A nanobody against a Streptomyces DUF1905 domain-containing protein

This site asks a binder to satisfy opposite charges at close quarters. The target, a DUF1905 domain-containing protein from Streptomyces, offers a strand with acidic side chains and accessible backbone groups, beside a helix carrying arginine and lysine. Every structure and outcome here is a computed prediction, with no laboratory measurement behind it.

Target: MSIVTRLHIDNGELTVRLPWRWALAARRRTVRLPLRFVDEVRVEPNWWRAVRPRPDPGYRFRPGRWCVGEIKHTRGRDFIALRARGPALVVSTSGRQAPYTRLALSTADPEADAARIRQGAKT

Starting nanobody: DVQLVESGGGLVQAGGSLRVSCAASGRTSSIYSMGWFRQAPGKEREFVAAIEVLDGDTYYADSVKGRFTISRDSAKNTVYLQMNSLKPEDTAVYYCAALGSWTLKGIYRPEKYDYWGQGTQVTVSS

Modelled complex:
């Protein structure tokens, strides 16, 4: 069974639950994003294209297996929680108050999750 | 790759109607939205209307609301822009465009569109 994040949408908010190993590495169980900040949602076929070139020191990874943590950059910060294979769900935000500029996530069904987030962002 | 071909442009008198079409071919399964932009001589390309492929939601520039209607024939991968109550200021080259990614706020922004047609001239005489 593949280790991936699980997504839940409730009350206009996206909650990302990390599997316990990733939660331990990231020192957090969940990541939250209000849907009003969502601008783009895509499924990136190759997970490495979802990772920026300069990981922040708080970024944790196992070579060839997974990576999890925050990547800080000039316009804000991304949250990454990826297994090192398969596609990535990428959620991009707009607005200065967004807690993240981007989420890049491995999920069990990224196309289904993308559709749920897109629908939720419209309401 | 996606190709967009516009048709239906022409000359029409003010107050008249015209329908322009845009047929999409190629890898059309990658299209999330299709829309229309227009460019008059000496002006920047401006948003006119767009329609989402899956949900059918429509979006219009304020200058065309109530006069223009965008629609889509999913069987033919074709979008239509029905332009009623045309005014001389509607004179422009009308470009079909398509988004290769889903965006909520980028639907209005020409720089977000991945695919473009060659354009069709619409001229409204007084």
């Amino acid at each position: 069974m593949s280790i991936v994040t699980r997504l839940h949408i409730d009350n206009g908010e996206l909650t990302v639950r990390l599997p316990w190993r990733w939660a331990l590495a990231a020192r957090r169980r969940t990541v939250r994003l209000p849907l009003r900040f969502v601008d783009e949602v895509r499924v990136e076929p190759n997970w490495w294209r979802a990772v920026r070139p300069r990981p922040d020191p708080g970024y944790r990874f196992r070579p060839g297996r997974w990576c999890v943590g925050e990547i800080k950059h000039t316009r804000g910060r991304d949250f990454i929680a990826l297994r090192a294979r398969g596609p990535a769900l990428v959620v991009s935000t707009s607005g200065r108050q967004a807690p993240y500029t981007r989420l890049a996530l491995s999920t069990a069904d990224p196309e289904a999750d993308a559709a749920r987030i897109r629908q939720g962002a419209k309401t | 790759d996606v190709q967009l071909v516009e048709s239906g442009g022409g000359l029409v008198q003010a107050g008249g109607s015209l329908r322009v079409s845009c047929a999409a071919s190629g890898r059309t399964s990658s299209i999330y939205s299709m829309g229309w932009f227009r460019q008059a001589p000496g002006k920047e390309r401006e948003f006119v209307a767009a329609i989402e492929v899956l949900d059918g939601d429509t979006y219009y520039a304020d200058s065309v609301k109530g006069r223009f209607t965008i629609s889509r024939d999913s069987a033919k991968n074709t979008v239509y822009l029905q332009m009623n109550s045309l005014k001389p200021e509607d004179t422009a080259v009308y470009y079909c465009a398509a988004l290769g990614s889903w965006t909520l706020k980028g639907i209005y922004r020409p720089e977000k569109y991945d695919y473009w047609g060659q354009g069709t001239q619409v001229t409204v005489s007084s």

Numbering is sequential along each chain, not by an antibody scheme. Initially, the binder's CDR3 loop meets target Asp39, Glu40 and Val41 on the strand, while CDR1 and CDR2 meet helix residues Arg118 and Lys122, respectively. Each trial changes the working design, the best binder so far, and is compared with it.

Trial 1. Does glutamate in place of Asp57, in CDR2, compromise recognition of the target? Result: Yes, predicted recognition is compromised. Both acids form a salt bridge with target Lys122, so the contacts do not explain the loss. Asp57 stays.

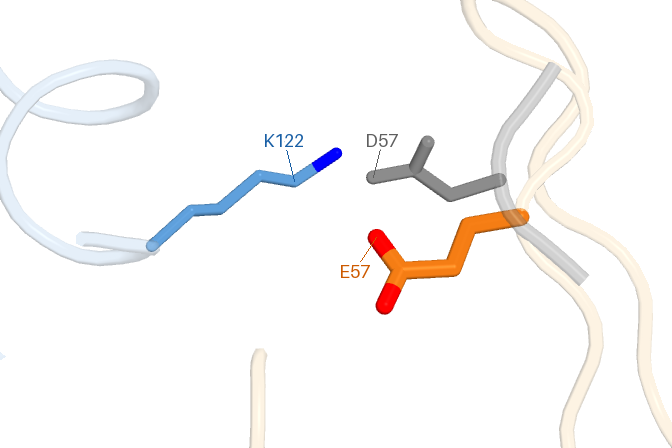
Glutamate in place of Asp57 near target Lys122, with the old side chain gray, the new one orange and target residues blue. The close-ups each come from a single predicted structure, whose polar contacts are dashed; the text goes by what most predictions agree on, which may be fewer bonds.

Trial 2. Does tyrosine in place of Asp57 make the association less stable? Result: No, predicted stability is about the same. The ring rests against target Lys122, replacing the salt bridge, and binder Trp102 loses its backbone hydrogen bond with target Val41. A charge at position 57 seems dispensable, but the working design stands.

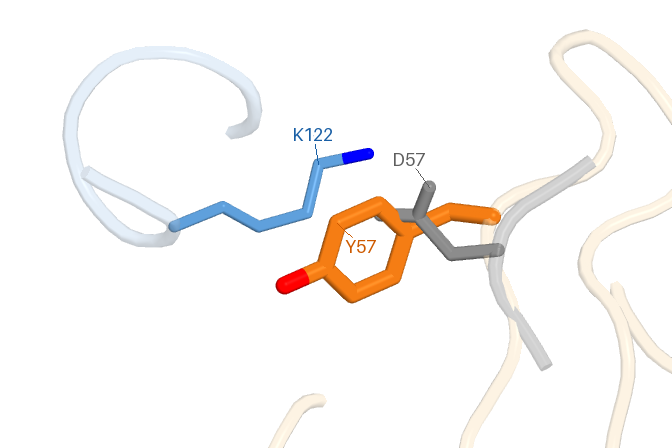
Tyrosine in place of Asp57, beside target Lys122.

Trial 3. Rate leucine in place of Trp102 with histidine in place of Thr103, both in CDR3: helps, hurts, or neutral? Result: The pair hurts predicted binding greatly, and no reliable complex emerges. Trp102 bridges strand and helix, touching target Glu40, Val41 and Arg118, while Thr103 hydrogen-bonds to target Asp39. Leucine may be too small to span that surface, though either change could be responsible. Both are dropped.

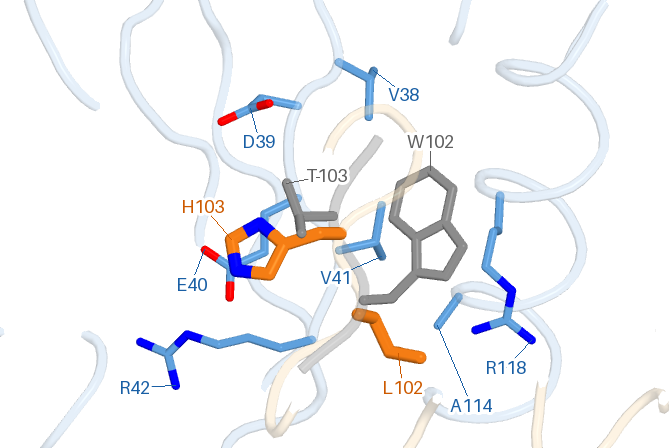
Leucine at 102 and histidine at 103, with target Asp39, Glu40, Val41 and Arg118.

Trial 4. Do glutamine in place of Tyr32, in CDR1, and alanine in place of Leu104, in CDR3, compromise recognition? Result: Yes, severely in the prediction, which cannot place the binder with confidence. Tyr32 lies against target Arg118 and hydrogen-bonds to it. Leu104 holds target Asp39 through its backbone and touches target Ala121. Both replacements remove bulk, a plausible shared cost, and neither is kept.

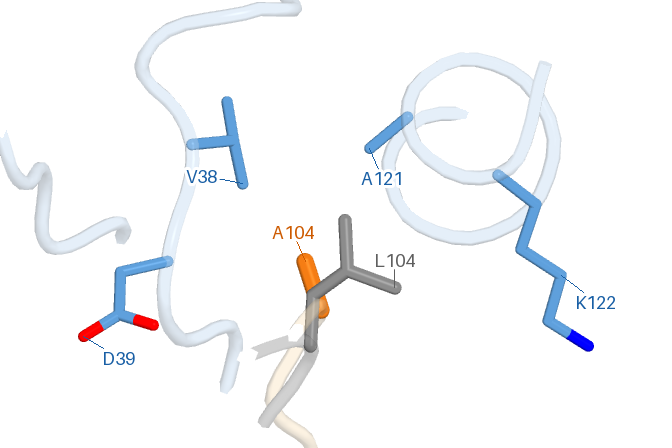
Alanine in place of Leu104, with target Val38, Asp39, Ala121 and Lys122.

Trial 5. Does glycine in place of Leu99, in CDR3, make the association less stable? Result: Yes, the modelled association is less stable and its geometry uncertain. Leu99 has no consistent target contact, so it may instead support the loop's shape, which flexible glycine would loosen. Leucine remains.

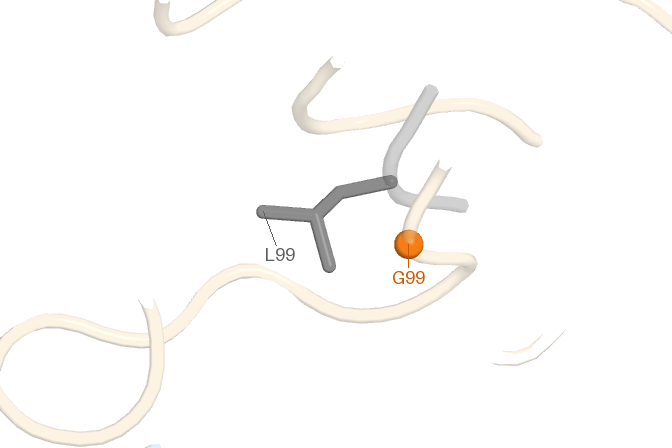
Glycine in place of Leu99, with no target residue close enough to draw.

Trial 6. How do aspartate in place of Tyr32 and valine in place of Leu104 rate? Result: They hurt predicted binding badly, leaving no trustworthy arrangement. Aspartate could in principle pair with target Arg118 but lacks the ring, and valine has less reach toward target Ala121. Their effects cannot be separated, and both are discarded.

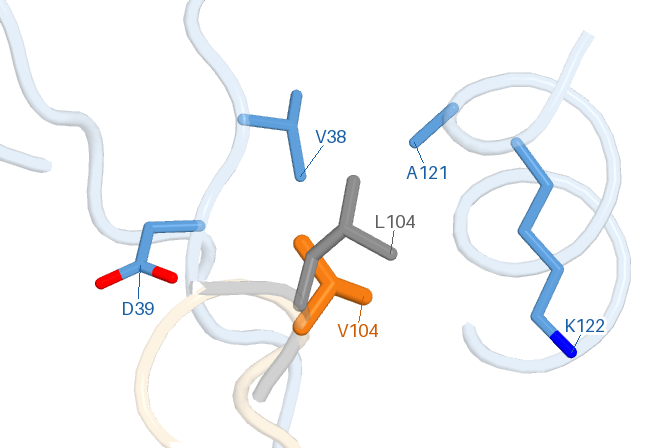
Valine in place of Leu104, laid onto the earlier design's pose, with target Val38, Asp39, Ala121 and Lys122.

Trial 7. Is recognition compromised by glutamate in place of Asp55 and asparagine in place of Asp57? Result: Yes, predicted recognition falls sharply, with no dependable binding position. Both aspartates join binder Glu52 in salt bridges to target Lys122. Lengthening one acid while neutralizing another may disrupt this CDR2 cluster. The aspartates stay.

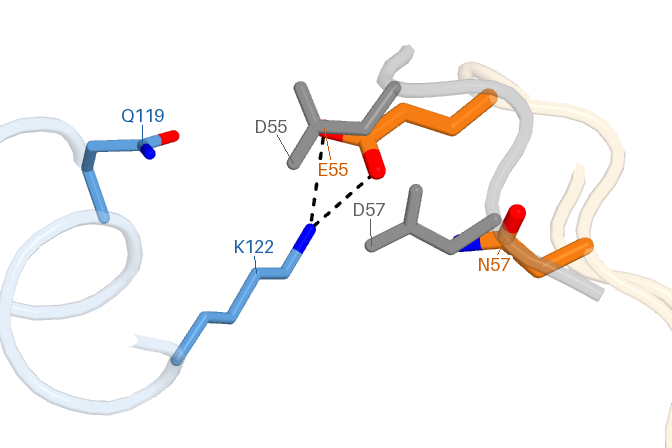
Glutamate at 55 and asparagine at 57, with target Gln119 and Lys122.

Trial 8. Does isoleucine in place of Thr103 make the association less stable? Result: No, it is predicted to become more stable. Threonine's hydrogen bond to target Asp39 gives way to contact with target Glu40, whose carbon stem may suit a nonpolar neighbor. Binder Lys105 trades its Ser94 bond and its packing against Asp39 for a hydrogen bond to the target's Arg36 backbone, and the backbone of binder Gly106 now bonds to Asp39. Ile103 enters the working design.

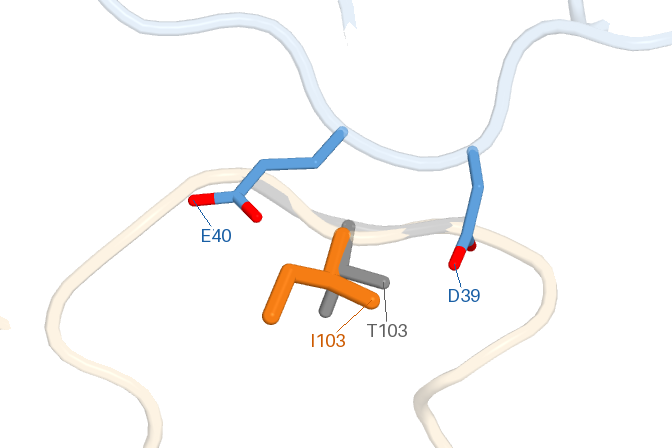
Isoleucine in place of Thr103, with target Asp39 and Glu40.

Trial 9. Do glutamate in place of Asp55 and glycine in place of Leu104 help, hurt, or neither? Result: They hurt predicted binding greatly, and the binder's placement becomes unreliable. Glycine removes a side chain that now touches both target Ala121 and Lys122, and glutamate may misalign the Lys122 salt bridge. Neither is isolated, and neither is kept.

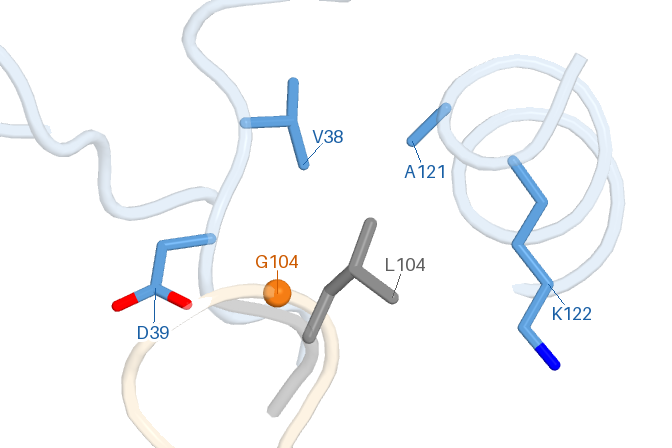
Glycine in place of Leu104, laid onto the earlier design's pose, with target Val38, Asp39, Ala121 and Lys122.

Trial 10. Do valine in place of Ile103 and tryptophan in place of Lys105 compromise recognition? Result: Yes, the predicted loss is large. Valine still touches target Glu40, and tryptophan keeps the hydrogen bonds to target Arg36 and Asp39 while leaning on Asp39. Binder Leu104 loses touch with target Lys122. These small differences explain little, though removing a positive charge near Asp39 may contribute. Both changes are dropped.

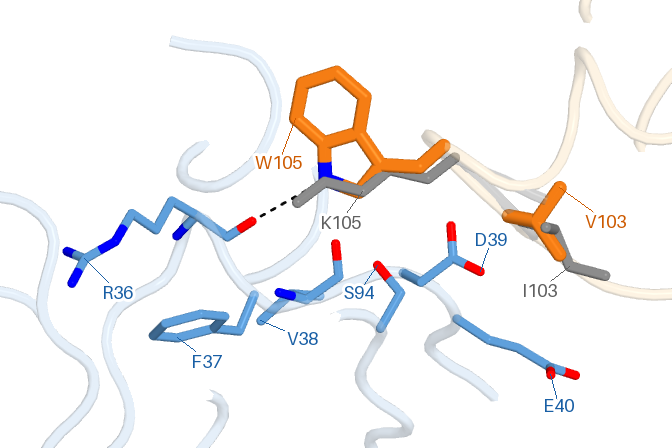
Valine at 103 and tryptophan at 105, with target Arg36, Asp39, Glu40 and Ser94.

Trial 11. Does isoleucine in place of Leu104 destabilize the association? Result: Yes, the modelled association is far less stable, with no credible docking. Isoleucine matches leucine's size but branches nearer the backbone, which may disturb the hydrogen bonds to target Asp39 or the fit against Ala121 and Lys122. Since every replacement tried here belongs to a much poorer variant, leucine's shape seems to matter. It stays.

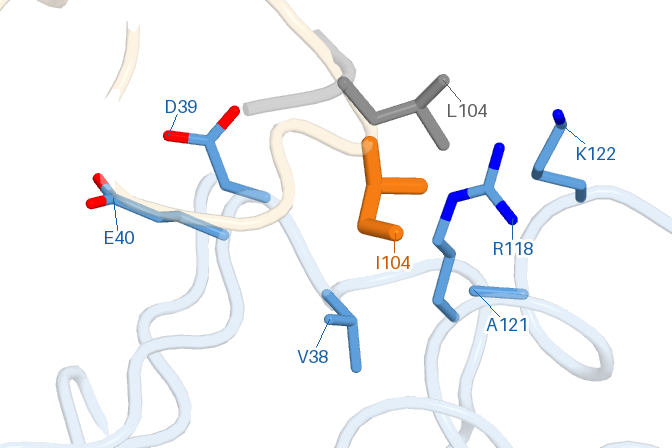
Isoleucine in place of Leu104, with target Val38, Asp39, Ala121 and Lys122.

Trial 12. Rate serine in place of Asp57 with arginine in place of Lys105: helps, hurts, or neutral? Result: The pair helps predicted binding. Serine exchanges the salt bridge to target Lys122 for a hydrogen bond. Arginine, with more hydrogen-bond donors than lysine, reaches the target backbone at Val38 and Ala121 as well as Arg36, and nestles against Arg36 and Asp39. Binder Lys112 gains a salt bridge with Asp39. The changes share the credit, and both are carried forward.

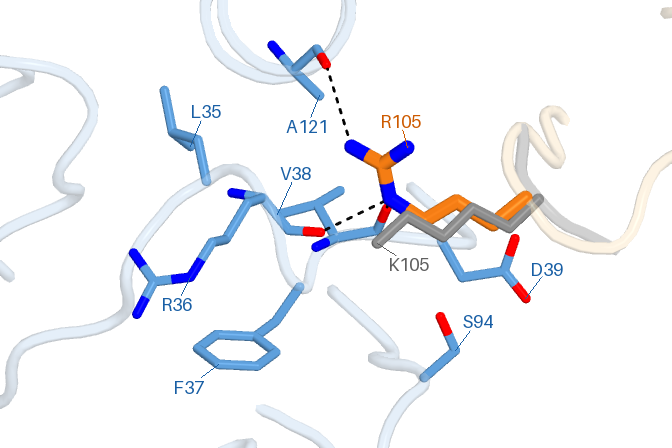
Arginine in place of Lys105, with target Arg36, Val38, Asp39 and Ala121.

Trial 13. Do glycine in place of Leu99 and lysine in place of Arg105 compromise recognition? Result: Yes, predicted recognition suffers greatly. Position 99 still has no steady partner, and lysine gives up the bonds to target Val38 and Ala121. Binder Glu52, Ser57 and Trp102 release target Lys122, while Glu52 and Asp55 pair with target Arg118, suggesting that the binder shifts. Glycine is costly alone, so lysine's share is unclear. Neither is kept.

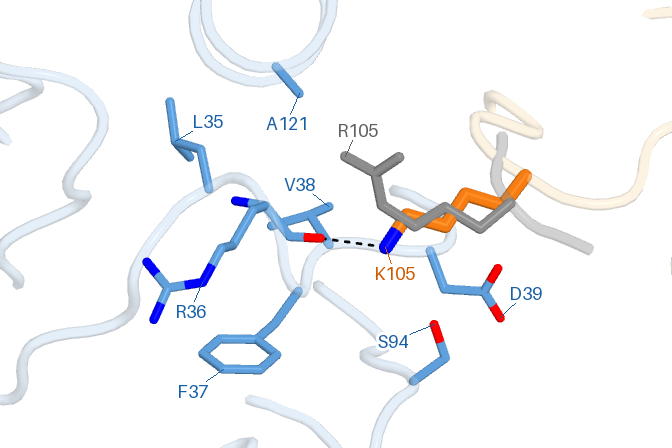
Lysine in place of Arg105, with target Arg36, Val38, Asp39 and Ala121.

Trial 14. Does isoleucine in place of Ser101, in CDR3, make the association less stable? Result: Yes, predicted stability falls. Serine touches and hydrogen-bonds to target Glu40, whereas isoleucine meets target Arg42, and binder Lys112 switches from Asp39 to Glu40. The small hydroxyl probably suits this acid better. Ser101 stays.

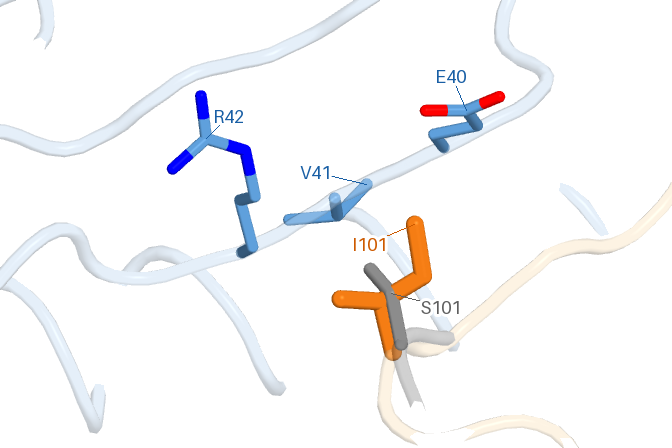
Isoleucine in place of Ser101, with target Glu40, Val41 and Arg42.

Trial 15. How do lysine in place of Tyr32 and lysine in place of Arg105 rate? Result: They hurt predicted binding. Tyr32 by now only grazes target Arg118, and its replacement forms a salt bridge with target Glu111. Lys105 reaches target Ser94 but loses Val38 and Ala121. Binder Glu52 and Asp55 engage Arg118, while Trp102 and Leu104 leave target Lys122. The new bonds apparently do not offset the losses, and the pair is dropped.

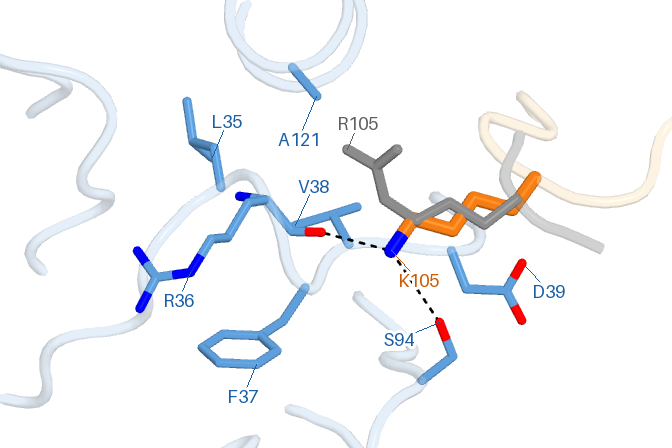
Lysine in place of Arg105, with target Arg36, Val38, Asp39, Ser94 and Ala121.

Trial 16. Does lysine in place of Tyr32, alone, compromise recognition? Result: Yes, predicted recognition is greatly compromised. The salt bridges to target Glu111 and Arg118 return, while binder Trp102 and Leu104 again leave target Lys122, and Leu104 loses a hydrogen bond to target Asp39. Lys32 may pull CDR3 from its seat. The loss exceeds that in trial 15, so Arg105 is not favored in every setting. Tyr32 remains.

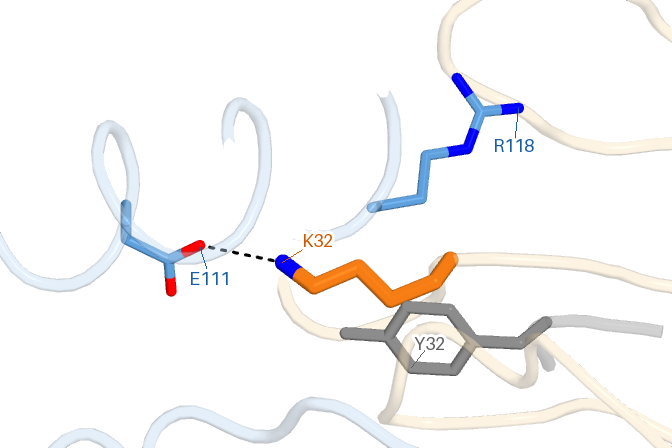
Lysine in place of Tyr32, with target Glu111 and Arg118.

The best design comes from trial 12. It carries Ser57, Ile103 and Arg105, has a confidently modelled interface, and is predicted to bind far better than the start.

Final nanobody: DVQLVESGGGLVQAGGSLRVSCAASGRTSSIYSMGWFRQAPGKEREFVAAIEVLDGSTYYADSVKGRFTISRDSAKNTVYLQMNSLKPEDTAVYYCAALGSWILRGIYRPEKYDYWGQGTQVTVSS

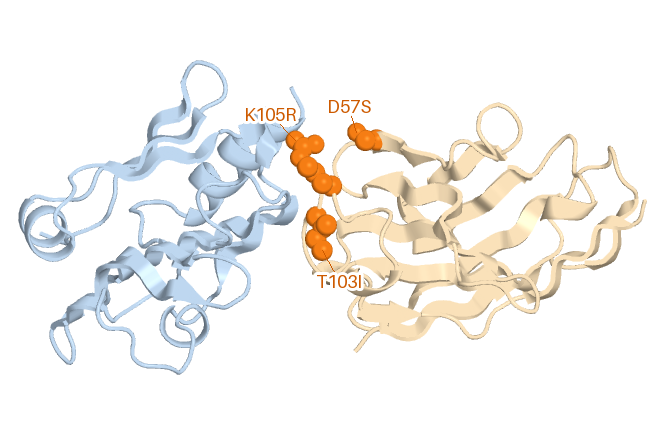
The final complex, with the target pale blue, the binder pale orange and side chains that differ from the start as orange spheres.

The predictions favor a CDR3 that hydrogen-bonds through its backbone to target Asp39 and Val41, with Trp102 and Leu104 spanning from strand to helix. Target Glu40 suits a small hydroxyl at binder position 101 and nonpolar isoleucine at 103. Arginine at 105, introduced together with serine at 57, ties the target backbone at Arg36, Val38 and Ala121 together, and Lys112 complements target Asp39. Around target Lys122, the favored design keeps the acids Glu52 and Asp55, while position 57 can be neutral.

The predictions also favor keeping Tyr32 and Leu99, despite their slight or absent contact with the target. They argue against glutamate at 57, glycine at 99, isoleucine at 101, any tested substitute for Leu104, and lysine at 32, whose new salt bridge comes at the expense of CDR3's hold.